The target is a HEPN domain-containing protein from an unclassified Candidatus Micrarchaeota archaeon, possibly a single domain of it: MEKPDAGQASDWLRQAEADFIAAGHSALLGDFHVAVFSYQQAAEKALKAVLLAQGKNIKKTHDLNAIGRQTGLPKSMQDGARWLSNAYIQSRYGMVEDKIPAEAFTAKHSAKAAFAAEELITWCRKNIAKKK

The starting design was an 87-residue minibinder: MKDKKEIIKAIKKAFKRLEKIIKKYAKNDDNFFKVFAKIIMKIQELIQEIKKKVKNDKLRKELIKVIKKYYVQIIDKLQKKRYKQDD

Modelled complex:
């Protein structure tokens, strides 16, 4: 039993990192709504990896603040987590000014999502490493 | 008269600047994702400039292929620095 727990959190973090890289490739192709969606997924998986490392149950939610509060995510990162969670919803259901998400998201949105997700993932990596 | 050769030279120069960013920031694993995001942003800016300024469709597609080829090389370099454990 001692072997699977550490490996499981590590596997979730590895998947989060792969999703982050895939999001960057979507951004290179100009598929910015996919990139934003994927950056949120990367951050979500990284936070869930922290929950696993802490021996806590994984919540069925896409709300990064809810997951983050369980992990001990600092307040200073909550605005970025909130923005990314809202961007996830808008990337799926954002119908503004007769635009579907594929038309509404821009390179600026993708870059903002990337840096918000990067900050969250960096925190997660440090907090998994502390658990050893 | 901006020909293919001169545009490719400019692309190579842009990627040399990206390599400097890798050397400056990719010292440890904690910087990987920040450097990756920055590289993606700068390459996307370059692709958008090519799409705006290069009218010939065949040449434009060829130049974007060149950019993607250099991207593969630079990401391989970044990942090697990420996993290089010196301690």
């Amino acid at each position: 039993m001692e072997k699977p727990d550490a490996g499981q959190a590590s596997d979730w973090l590895r998947q989060a990192e792969a999703d982050f890289i895939a999001a960057g490739h979507s951004a290179l192709l100009g598929d910015f709504h996919v990139a934003v969606f994927s950056y949120q997924q990367a951050a979500e998986k990284a936070l869930k990896a922290v929950l696993l490392a802490q021996g806590k149950n994984i919540k069925k939610t896409h709300d990064l603040n809810a997951i983050g509060r369980q992990t001990g995510l600092p307040k200073s990162m909550q605005d970025g987590a909130r923005w990314l969670s809202n961007a996830y919803i808008q990337s799926r259901y954002g119908m503004v000014e007769d635009k579907i998400p594929a038309e509404a998201f821009t390179a600026k949105h993708s870059a903002k999502a990337a840096f918000a997700a990067e900050e969250l993932i960096t925190w997660c990596r440090k907090n998994i490493a502390k658990k050893k | 008269m901006k020909d293919k050769k001169e545009i490719i030279k400019a692309i190579k120069k842009a990627f040399k600047r990206l390599e400097k960013i890798i050397k400056k920031y990719a010292k440890n694993d904690d910087n990987f994702f920040k450097v990756f995001a920055k590289i993606i942003m700068k390459i996307q800016e370059l692709i958008q400039e090519i799409k705006k300024k290069v009218k010939n469709d065949k040449l434009r597609k060829e130049l974007i292929k060149v950019i993607k080829k250099y991207y593969v090389q630079i990401i391989d370099k970044l990942q090697k620095k990420r996993y290089k454990q010196d301690d």

The site was a largely helical, hydrophobic surface formed by target Phe20, Ile21, Gly24, Leu28, Phe32 and Phe115, with Glu17, His25, Glu118 and Arg125 adding polar groups. The binder laid its second helix across it, and its third helix contributed Tyr71 and Arg82. All structures were computed, and every effect came from comparing predicted interfaces rather than from measurement. Swaps always refer to binder residues.

## Variant 1

Phe36→Tyr + Ile40→Lys brought a steep decline in predicted affinity from the starting design. Phe36 had rested on target Phe20, Ile21 and Gly24, and Ile40 on target Gly24 and Leu28. The variant could not be placed reliably, perhaps because lysine brought a charge into a nonpolar patch.

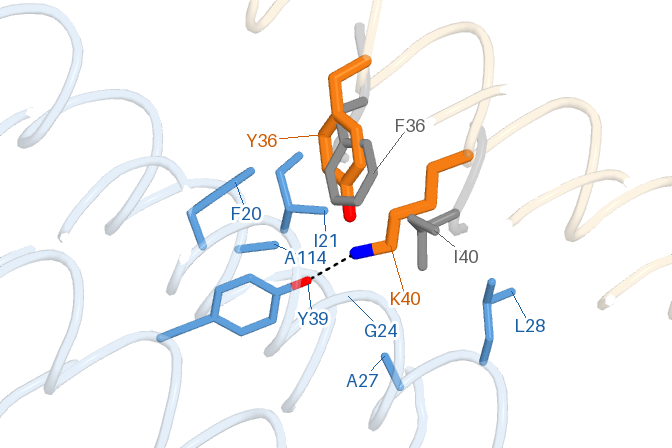
Phe36→Tyr + Ile40→Lys near target Phe20, Ile21, Gly24 and Leu28, with old side chains gray, new ones orange and target residues blue. Each close-up shows one of several predicted models, with close polar atoms joined by dashes; the text goes by what most predictions agree on, which may be fewer bonds.

## Variant 2

Phe36→Glu + Gln44→Lys made predicted binding much weaker. Both swaps put charges where neutral side chains had met hydrophobic ones, Gln44 having leaned on target Phe32. No dependable pose emerged, and the cost of burying a carboxylate is one plausible cause.

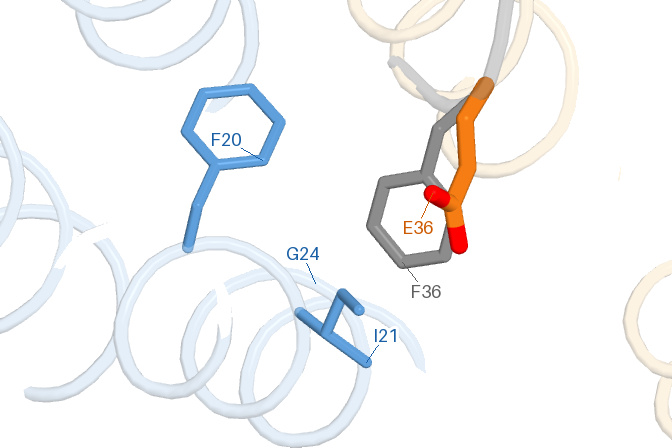
Phe36→Glu, laid onto the earlier pose, beside target Phe20, Ile21 and Gly24.

## Variant 3

The Phe33→Ala + Tyr71→Ser variant performed worse in prediction than the start. Phe33 had spanned target Glu17, Phe20, Ile121 and Arg125, while Tyr71 had covered target His25 and Leu28 and hydrogen-bonded to the histidine. Losing both rings probably removed too much contact surface, though the pose was uncertain.

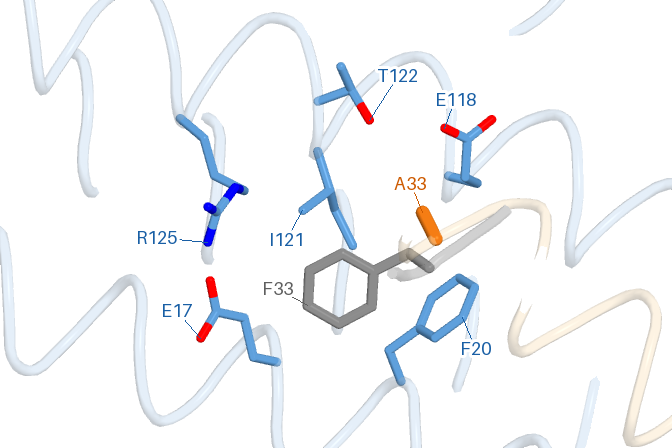
Phe33→Ala, laid onto the earlier pose, near target Glu17, Phe20, Ile121 and Arg125.

## Variant 4

Predicted affinity with Ile40→Leu + Gln44→Ser fell far below that of the start. Leucine branches differently from isoleucine, and serine offers little surface to target Phe32. Either could have mattered, but there was no trustworthy pose to inspect.

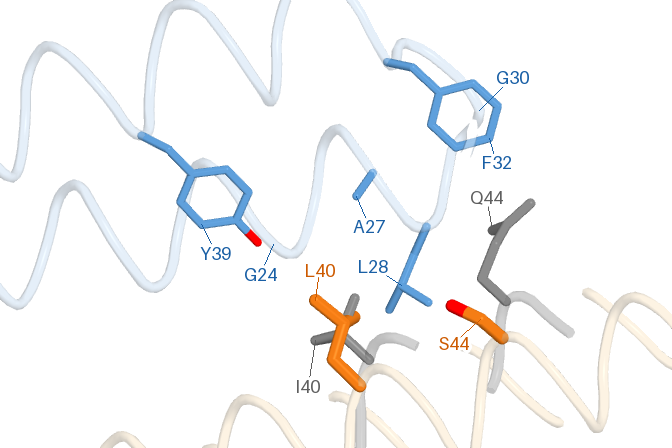
Ile40→Leu + Gln44→Ser near target Gly24, Leu28 and Phe32.

## Variant 5

Lys34→Arg + Gln44→Thr made predicted binding much stronger. Lys34 had simply lain against target Glu118, whereas arginine added a salt bridge, and Thr44 kept the contact with target Phe32. Binder Phe33, Lys38 and Met41 also gained contacts with target Ile21, Phe115 and Ala111, respectively, suggesting a closer fit along the helix. The swaps could not be credited separately, and both were carried forward in the best design so far.

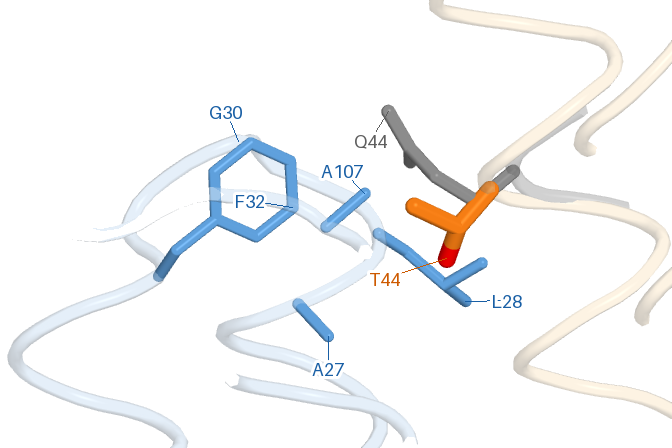
Gln44→Thr beside target Ala27, Leu28 and Phe32.

## Variant 6

Phe36→Tyr + Tyr71→Met performed on par with the best design so far in prediction, and was not kept. Tyr36 preserved the ring's packing and added a hydrogen bond to the backbone of target Ile21. Met71 held target Leu28 but let go of His25, so gain and loss may have cancelled. Tyrosine being tolerated here cast suspicion on Lys40 in variant 1.

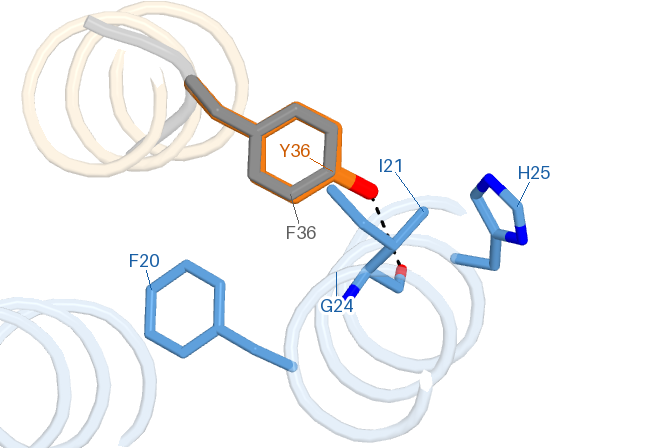
Phe36→Tyr among target Phe20, Ile21, Gly24 and His25.

## Variant 7

With Phe32→Glu + Phe36→Val, predicted affinity dropped sharply. Binder Phe32 had packed against target Ile21, but glutamate found no stable partner. Val36 reached only that same isoleucine, leaving target Phe20 and Gly24. The binder shifted, as though the two rings had helped seat it.

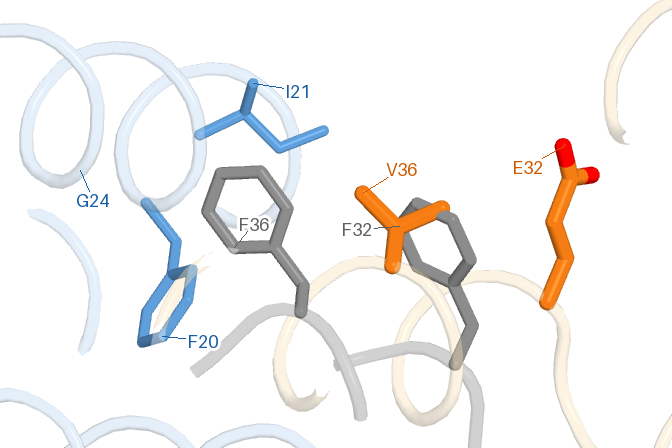
Phe32→Glu + Phe36→Val near target Phe20, Ile21 and Gly24.

## Variant 8

Asn31→Asp + Ile40→Ala greatly weakened predicted binding. Ala40 lost target Leu28 and only grazed Gly24, probably leaving a gap. In the loop, Asp31 gave up asparagine's faint contacts with target Glu118 and Thr122, possibly through repulsion from the glutamate.

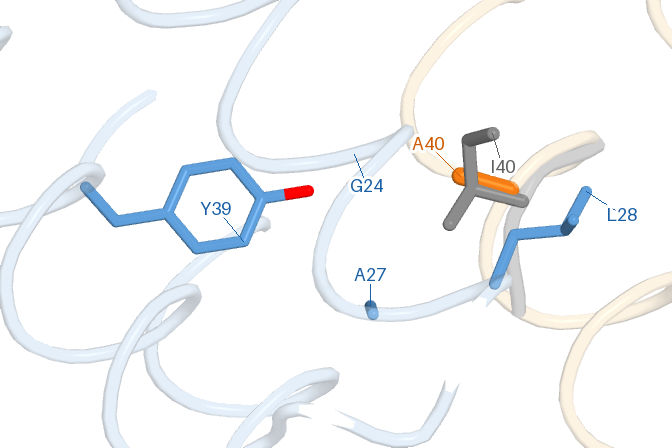
Ile40→Ala facing target Gly24, Ala27 and Leu28.

## Variant 9

Ala37→Val + Met41→Phe was predicted to do worse than the best design so far. Ala37 had touched only target Phe115, and valine added Phe20, Ala114 and Glu118. Phe41 kept target Ala111 but lost Phe115. Binder Arg34 and Lys38 lost packing too, suggesting that the extra bulk propped the helix away.

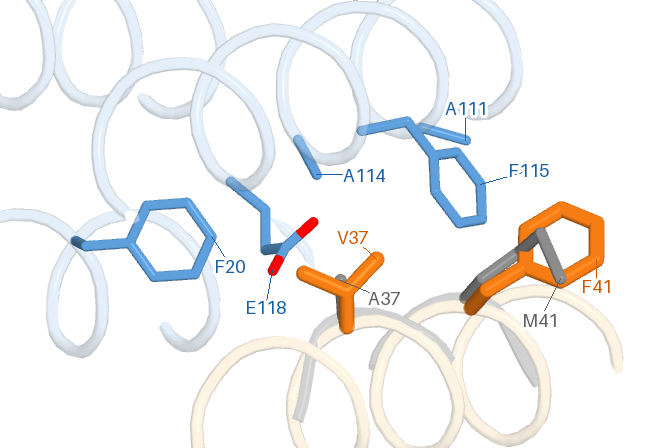
Ala37→Val + Met41→Phe against target Phe20, Ala111, Ala114, Phe115 and Glu118.

## Variant 10

Ala37→Leu + Lys68→Arg produced a large fall in computed affinity. Leu37 spread onto target Ala114 and Glu118, and Arg68 hydrogen-bonded to the backbone of target Leu28, where lysine had only brushed Leu29. Despite these additions, binder Lys38 again left target Phe115, consistent with crowding at position 37.

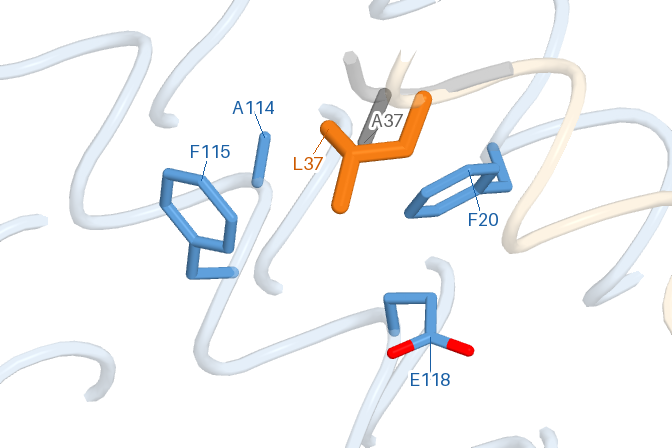
Ala37→Leu beside target Ala114, Phe115 and Glu118.

## Variant 11

Ile40→Ala + Val66→Lys made modelled binding weaker. Position 66, on the third helix, had no lasting target contact before or after. Ala40 merely skimmed target Gly24 and Leu28, so lost packing was the likelier cause.

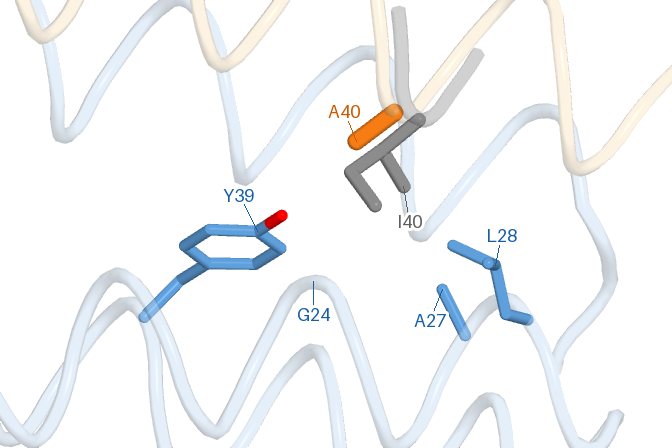
Ile40→Ala opposite target Gly24 and Leu28.

## Variant 12

The Gln79→Ala + Arg82→Phe variant fared worse in prediction than the best design so far. Gln79 had hardly touched target Ile21, while Arg82 had formed a salt bridge with target Glu17. Neither replacement engaged the target. The bridge seemed worth more than relief from the like charge of nearby target Arg125.

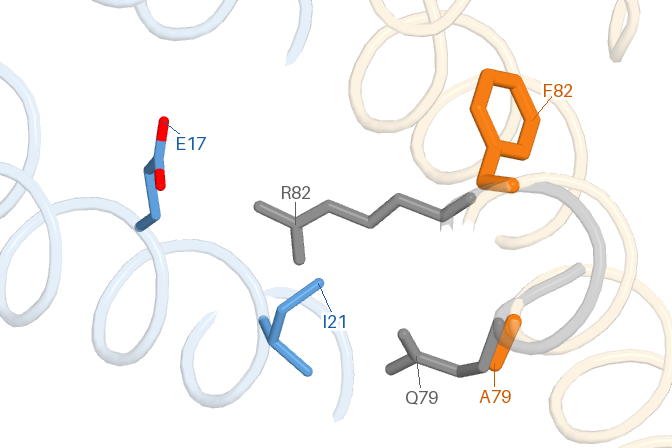
Gln79→Ala + Arg82→Phe near target Glu17 and Ile21.

## Variant 13

Predicted affinity declined steeply with Phe36→Arg + Gln48→Arg. Arg36 kept only target Ile21, and Arg48 traded glutamine's contact with target Phe32 for Ala107. The binder moved, bringing its Arg34 close to target Lys126, a like charge. The hydrophobic patch under position 36 appeared to suit neither sign of charge.

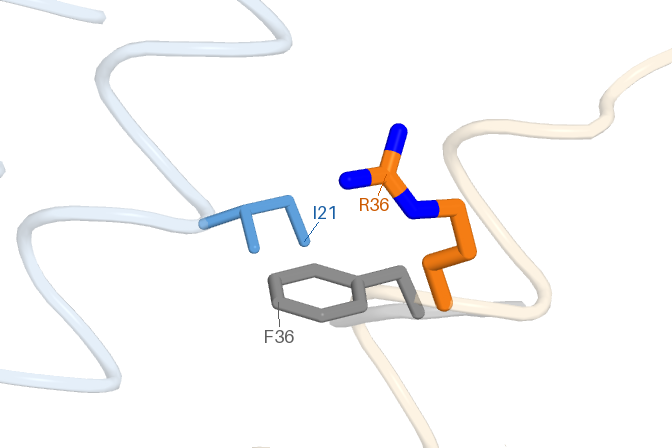
Phe36→Arg beside target Ile21, with the old binder laid onto the new pose.

## Variant 14

Phe33→Gln + Phe36→Trp left predicted binding far weaker. Gln33 hydrogen-bonded to target Arg125 and packed against Phe20 and Glu118, but lost Glu17 and Ile21. Trp36 exchanged target Gly24 for His25. The hydrogen bond may have been poor payment for a ring, or the indole too large to settle over the glycine.

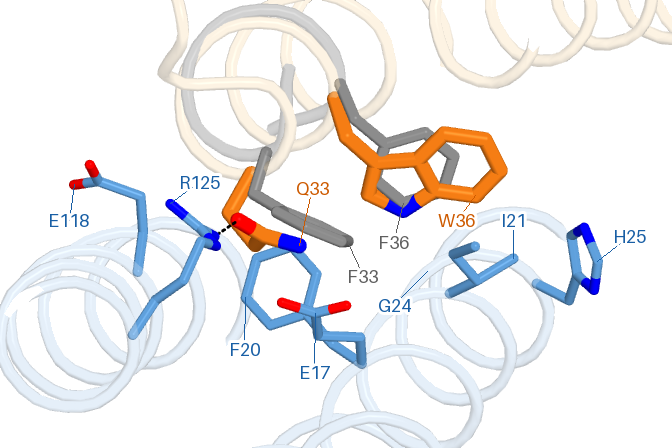
Phe33→Gln + Phe36→Trp among target Phe20, Ile21, Gly24, His25, Glu118 and Arg125.

## Variant 15

Thr44→Trp + Lys51→Val performed far below the best design so far in prediction. Trp44 kept target Phe32 and reached Ala107, but binder Gln48 lost its hold on that phenylalanine, perhaps crowded out. Val51 gave up only a marginal contact with target Leu29.

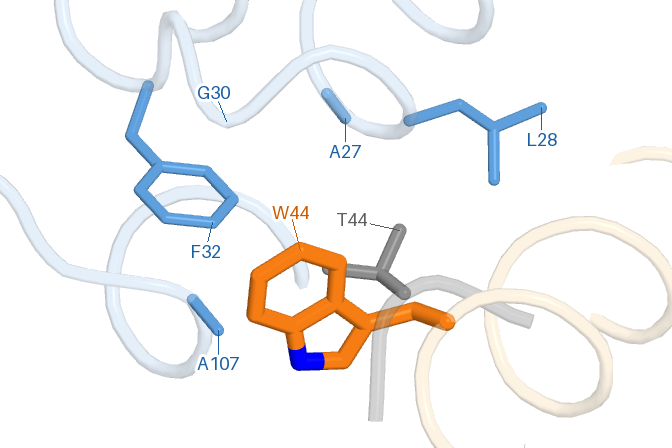
Thr44→Trp beside target Phe32 and Ala107.

## Variant 16

Computed affinity went down with Phe36→Leu + Ile40→Leu. Leu36 no longer reached target Gly24, while Leu40 added target Ala27. Binder Phe32 and Phe33 came off target Ile21, and binder Ile43 off Leu28, although binder Asp29 gained a salt bridge to target Arg125. Shape seemed to matter as well as hydrophobicity.

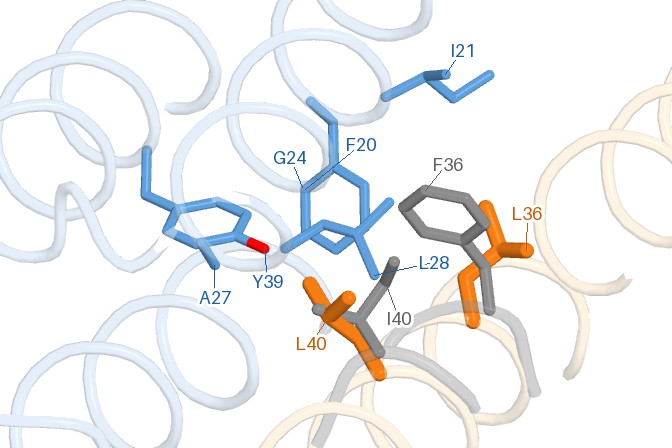
Phe36→Leu + Ile40→Leu over target Phe20, Ile21, Gly24, Ala27 and Leu28.

## Variant 17

Ala14→Leu + Val72→Asn made predicted binding stronger, and both swaps were kept. Neither position, on the first and third helices respectively, contacted the target steadily before or after. Binder Phe33 exchanged target Ile21 for Glu118, but the contacts did not explain the gain. An effect on the binder's own packing was possible.

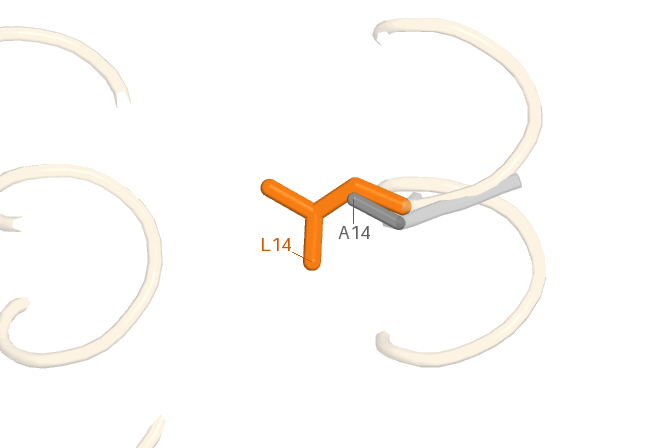
Ala14→Leu, with no target residue close enough to be drawn.

## What the target wants

The best design overall was variant 17, carrying Ala14→Leu + Lys34→Arg + Gln44→Thr + Val72→Asn. It had a confidently modelled interface and was predicted to bind far better than the start: MKDKKEIIKAIKKLFKRLEKIIKKYAKNDDNFFRVFAKIIMKITELIQEIKKKVKNDKLRKELIKVIKKYYNQIIDKLQKKRYKQDD

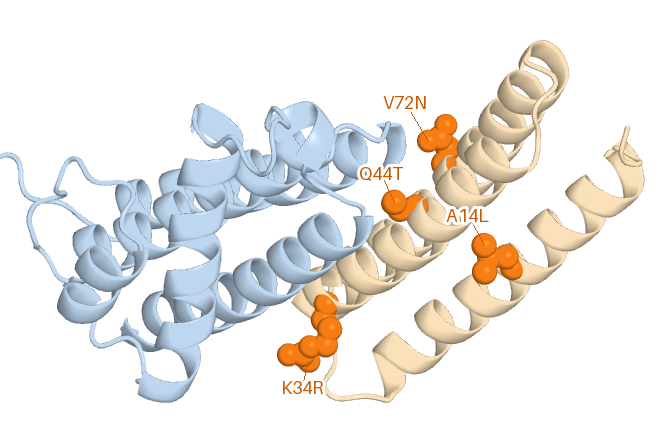
The final complex, with the target pale blue, the binder pale orange and side chains that differ from the start as orange spheres.

Because swaps came in pairs, preferences at single positions are inferences. The predictions favor a closely fitted hydrophobic face on the binder's second helix: phenylalanines at 32 and 33 near target Ile21 and Phe20, phenylalanine or tyrosine at 36 over target Gly24, and isoleucine at 40 against target Leu28. They favor alanine at 37 and methionine at 41 against target Phe115, and a compact threonine at 44 beside target Phe32.

Around that core, they favor arginines at 34 and 82, paired with target Glu118 and Glu17. Tyr71 suits target His25 and Leu28, though methionine was tolerated alongside Tyr36. They disfavor charges at 32, 36 and 40, smaller side chains at 33, 36 and 40, and added bulk at 37 or 44, even when it creates new contacts.